The target is a UPF0033 domain-containing protein from Acetoanaerobium.

Target sequence: MIEIDCLGDMCPIPMLRLKAALSKMSSGQSLKLISDHSCVVQNVTDYLKKTKNTIVVDEVMNGIWEIYVTKA

Starting binder sequence: GNEDEEFLEEIEDERLKRLFLQALEEMAEEGMSEEDIALFKEAMKEDKYKRALKNFEELYRELSDELDEEFGKELVKMFIKSVLEEAKKELAQ

Backbone model:
């Protein structure tokens, strides 16, 4: 599983890193994105709603999110 | 000029520089206050925001073939809003 460490990164940097990673992935592959900025969750969710990729968001600690994305 | 455009000197890509100018103009027309614009420009003097801008520019250039002008401008608006939110949190402390 590809892991993208976006701690400290403000929007839209994490979404752009996600987009770059997705373009290089095959169908069925997954990635995990880690962020400490709440805007990232909404930014990534809004971006992915325009695609067939799936998303699962888990707030693992107060203010820390893990975002799991599987390429369709 | 004066402090209004100092952050633009950190941007090497001319298309991205143009998008920043367009985004600020549009955000002002949409109701962004002169105080918020000034706060953004002042915040961009800090090293952490300069580094964030460099990271943003690198990703923009990597993805430029996939980004049309309108989407690029929306990304710039997100960056500006994010810097503003961070700067306002620092002031509230």

Every structure, and every gain, loss or tie described here, is computed rather than measured.

Round 1 changes the binder's F to E at position 71. The takeaway is that predicted binding improves. The phenylalanine only grazes the target's M15, and the glutamate makes no lasting contact, so no new interaction explains the gain. A charged side chain may simply suit this site better than a poorly buried ring. This design becomes the current lead.

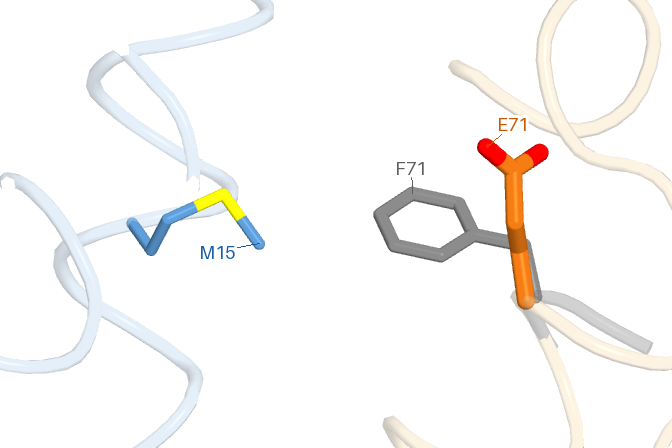
F to E at position 71 near target M15, with the old side chain in gray, the new one in orange and the target's residues in blue. Each close-up shows one of several predicted models, with close polar atoms joined by dashes; some don't hold up in repeat predictions, and the text doesn't count them.

Round 2 tries L to M at position 75, in the binder's helix 5. The prediction reads as a probable loss in affinity. Leucine rests against the target's P12 and L16, while the longer methionine also reaches M15. The wider reach may crowd the site or carry the cost of ordering a flexible chain. L75 stays.

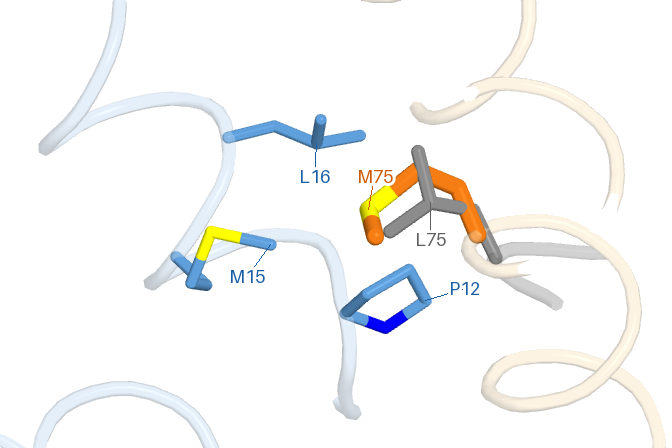
L to M at position 75, with target P12, M15 and L16.

For round 3, consider L to A at position 75. Relative to the current lead, predicted affinity is essentially unchanged. Alanine gives up the target's L16 and only brushes P12, while binder M78 gains contact with target N43. The leucine's packing appears dispensable or easily compensated, but the change is not kept.

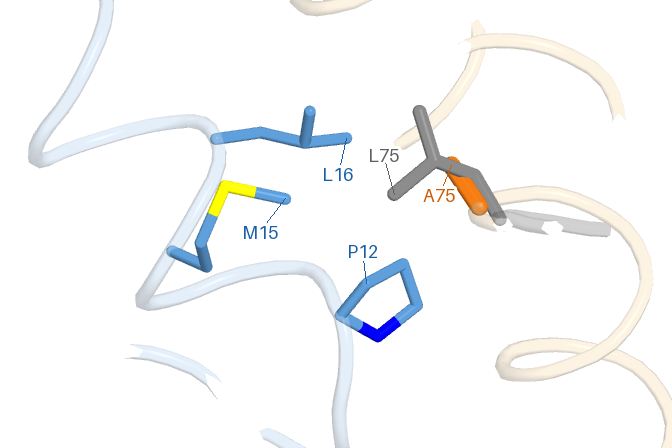
L to A at position 75, with target P12, M15 and L16.

Assuming the binder acquires E to D at position 86 in round 4, the complex is expected to be about as stable as before. Aspartate, one carbon shorter, loses the hydrogen bond to the target's H37. That bond seems to be worth little, as is common where water can substitute. The current lead retains E86.

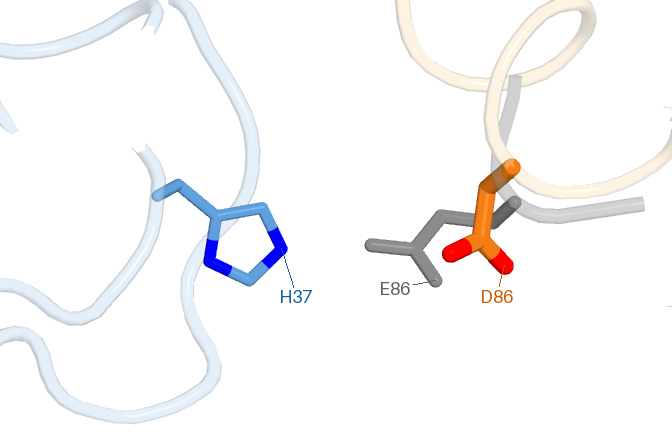
E to D at position 86, with target H37.

Round 5 makes L to N at position 59, in the binder's helix 4. Here predicted binding deteriorates sharply. Leucine spans the target's I13, L16 and R17, whereas asparagine reaches only the first two. Other contacts go too, including the salt bridge from binder E62 to target K24. A short polar amide is probably a poor cover for this largely hydrophobic patch, and the change is dropped.

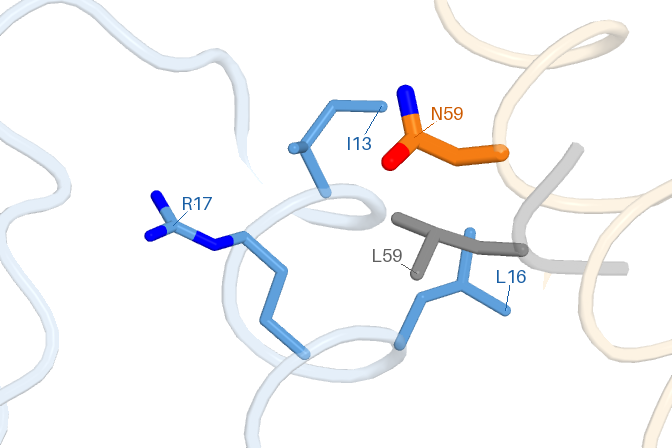
L to N at position 59, with target I13, L16 and R17.

Round 6 pairs A to W at position 52 with F to V at position 79. The modelling suggests no real difference in affinity. Alanine touches only the target's M10, and tryptophan adds C11 and I13. Valine, like the phenylalanine it replaces, lies against target P12. The changes could each be neutral or could cancel, and neither is carried forward.

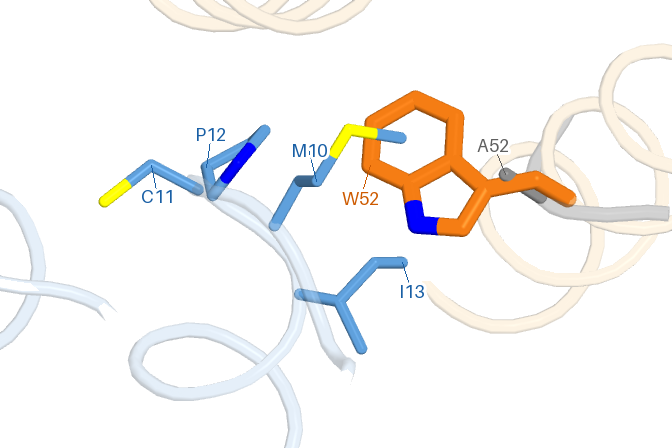
A to W at position 52, with target M10, C11, P12 and I13.

In round 7, consider L to Y at position 63. Compared with the current lead, predicted affinity is greatly lowered. Leucine fits against the target's L16, K19 and A20, but tyrosine keeps only A20. New polar contacts form elsewhere, while binder E62 loses its salt bridge to target K24. The bulky ring plausibly shifts helix 4 out of its seat, so L63 stays.

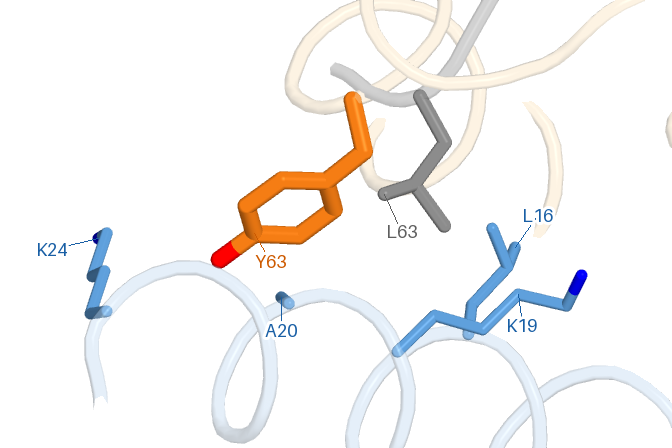
L to Y at position 63, with target L16, K19, A20 and K24.

If the binder takes A to Q at position 52, as in round 8, the complex is predicted to be more stable. Glutamine keeps alanine's contact with the target's M10, extends to I13 and hydrogen bonds to the backbone of G8. Binder F79 and V83 also close in on target M10. Glutamine likely suits this spot because its carbon chain can pack while its amide pairs with the target loop. This is now the current lead.

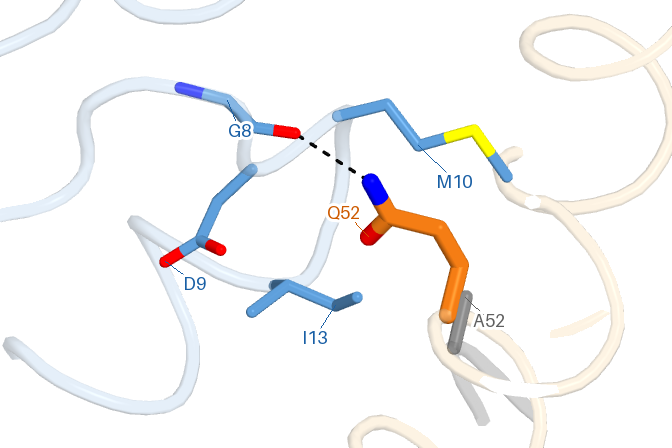
A to Q at position 52, with target G8, D9, M10 and I13.

Round 9 changes E to D at position 34, in the binder's helix 3. The upshot is that predicted binding holds steady. Neither side chain has a persistent contact with the target. The salt bridge from binder E62 to target K24 disappears, which suggests that it contributes little alone. The change is not adopted.

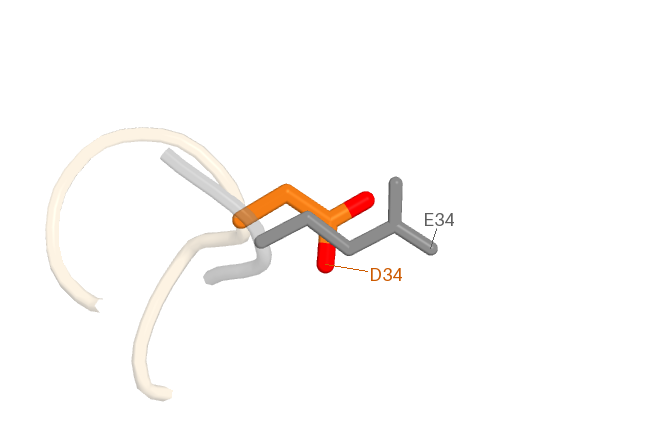
E to D at position 34, with no target residue near enough to draw.

Round 10 combines F to L at position 56 with F to H at position 79. The computed result is a probable gain in affinity. L56 holds the target's P12 and I13 but releases L16. H79 stays on target P12 and trades packing against M10 for a hydrogen bond to the backbone of C11. Meanwhile, binder Q52 shifts its hydrogen bonding from target G8 to D9 and the backbone of M10. Better polar pairing with the loop may explain the gain, though neither change can be credited alone. Both enter the current lead.

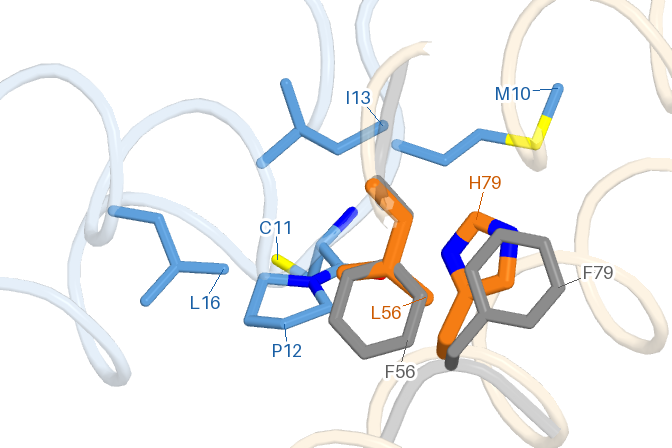
F to L at position 56 and F to H at position 79, with target M10, C11, P12, I13 and L16.

For round 11, take N to S at position 55. Modelled affinity is about level with that of the current lead. Both small polar side chains merely skim the target's I13, so there seems little to gain or lose. N55 remains.

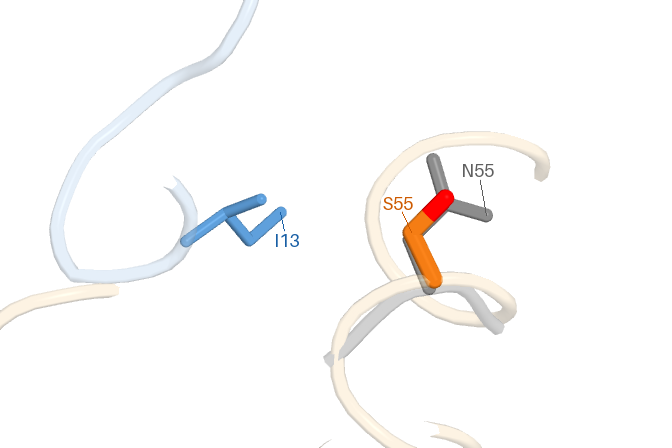
N to S at position 55, with target I13.

Assuming round 12 gives the binder L to F at position 59 and E to M at position 62, the complex is expected to be far less stable. Phenylalanine meets the target's L16 and R17 but misses I13. Methionine cannot keep glutamate's salt bridge to target K24 and finds no other steady partner. Since that bridge went without penalty in round 9, the fit at position 59 is the likelier cause, although the two changes are not separated. Both are discarded.

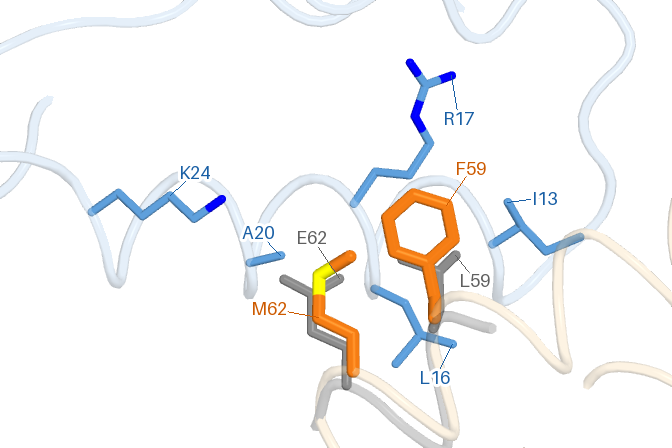
L to F at position 59 and E to M at position 62, with target I13, L16, R17, A20 and K24.

Round 13 joins L to R at position 59 with L to M at position 67. The takeaway is that predicted binding deteriorates. Arginine loses the target's I13 and brings a positive charge near R17. Binder Q52 also lets go of target D9 and I13, which binder N55 picks up. Position 67, in a binder loop, has no settled target contact before or after. The current lead stands.

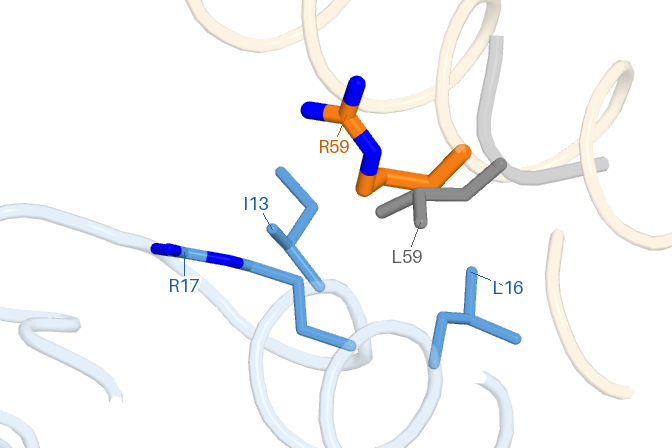
L to R at position 59, with target I13, L16 and R17.

Round 14 tries L to K at position 63. The prediction points to a large loss in affinity. The variant cannot be placed reliably on the target, so its contacts are unknown. Leucine lies against the target's L16, K19 and A20, where lysine would presumably bury a charge beside another positive residue. L63 is retained.

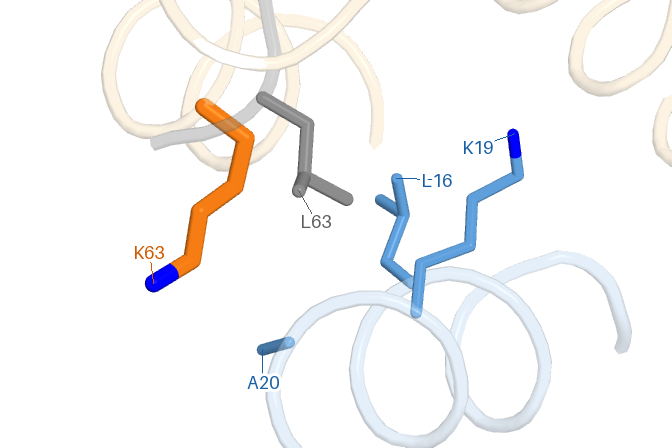
L to K at position 63, with target L16, K19 and A20.

In round 15, consider L to R at position 59 alone. Relative to the current lead, predicted affinity is lowered. Arginine again keeps the target's L16 and R17 but loses I13, with the same rearrangement of binder Q52 and N55. This change is therefore enough to account for the result of round 13, and it is rejected.

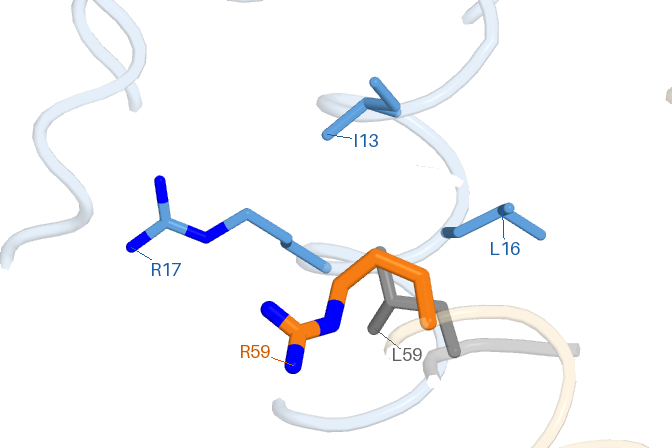
L to R at position 59, with target I13, L16 and R17.

Should the binder acquire L to F at position 75 in round 16, the modelled complex is less stable. The ring keeps the target's P12 and L16 and adds M15, while binder E66 and E86 lose their links to target K19 and H37, respectively. As with methionine, a side chain that reaches M15 fares worse, which suggests limited room. The leucine stays.

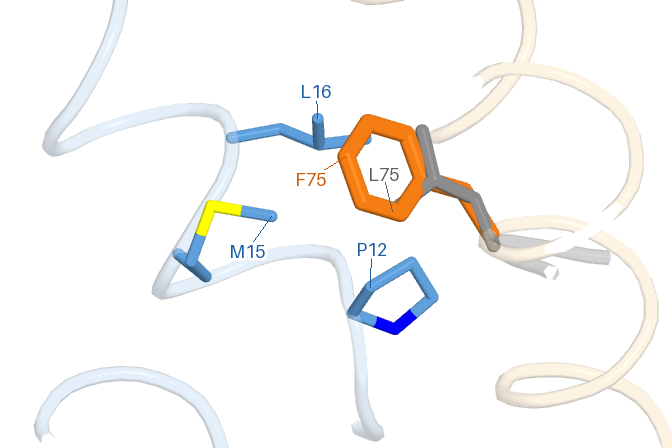
L to F at position 75, with target P12, M15 and L16.

Round 17 changes E to S at position 66. In short, predicted binding holds steady. Glutamate lies along the target's K19 and forms a salt bridge with it, while serine scarcely reaches it. This ion pair probably does little more than repay the cost of shedding water. The change is not kept.

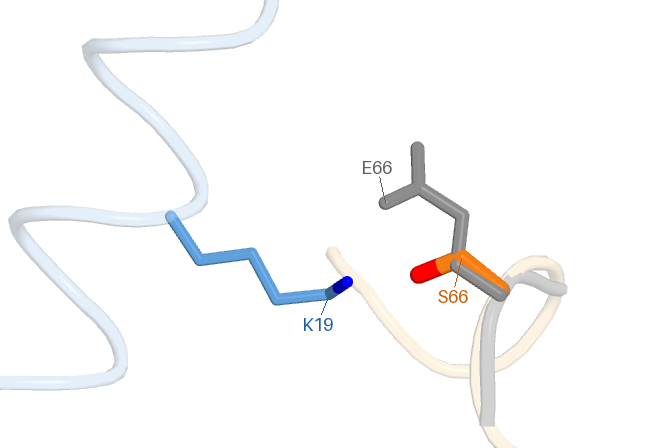
E to S at position 66, with target K19.

The best design overall comes from round 10 and carries A to Q at position 52, F to L at position 56, F to E at position 71 and F to H at position 79. It is predicted to bind far better than the start, and its interface is modelled with confidence.

Final binder sequence: GNEDEEFLEEIEDERLKRLFLQALEEMAEEGMSEEDIALFKEAMKEDKYKRQLKNLEELYRELSDELDEEEGKELVKMHIKSVLEEAKKELAQ

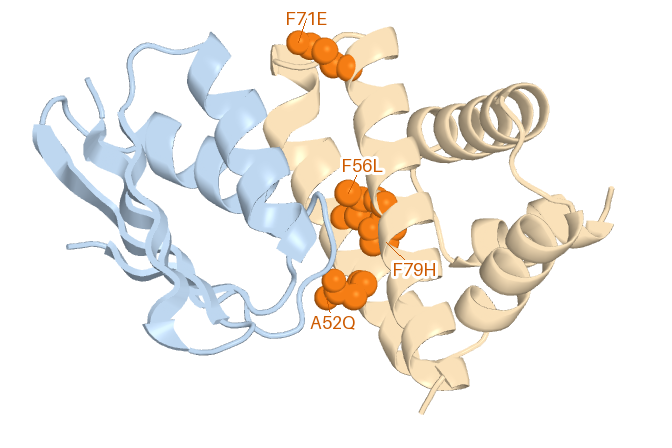
The final complex, with the target in pale blue, the binder in pale orange and the side chains that differ from the start as orange spheres.

For this target, the predictions favor leucines at binder positions 59 and 63, covering the target helix from I13 to A20. They also favor polar side chains that both pack and hydrogen bond along the target loop from D9 to P12, as binder Q52, H79 and S82 do. Binder L56 covers target P12 and I13, though its benefit is seen only together with H79. Position 75 accepts leucine or alanine, and position 71 does better with glutamate than phenylalanine. The polar contacts of binder E62, E66 and E86 appear individually expendable. The changes to avoid are polar, charged or aromatic replacements at positions 59 and 63, and longer or bulkier side chains at position 75.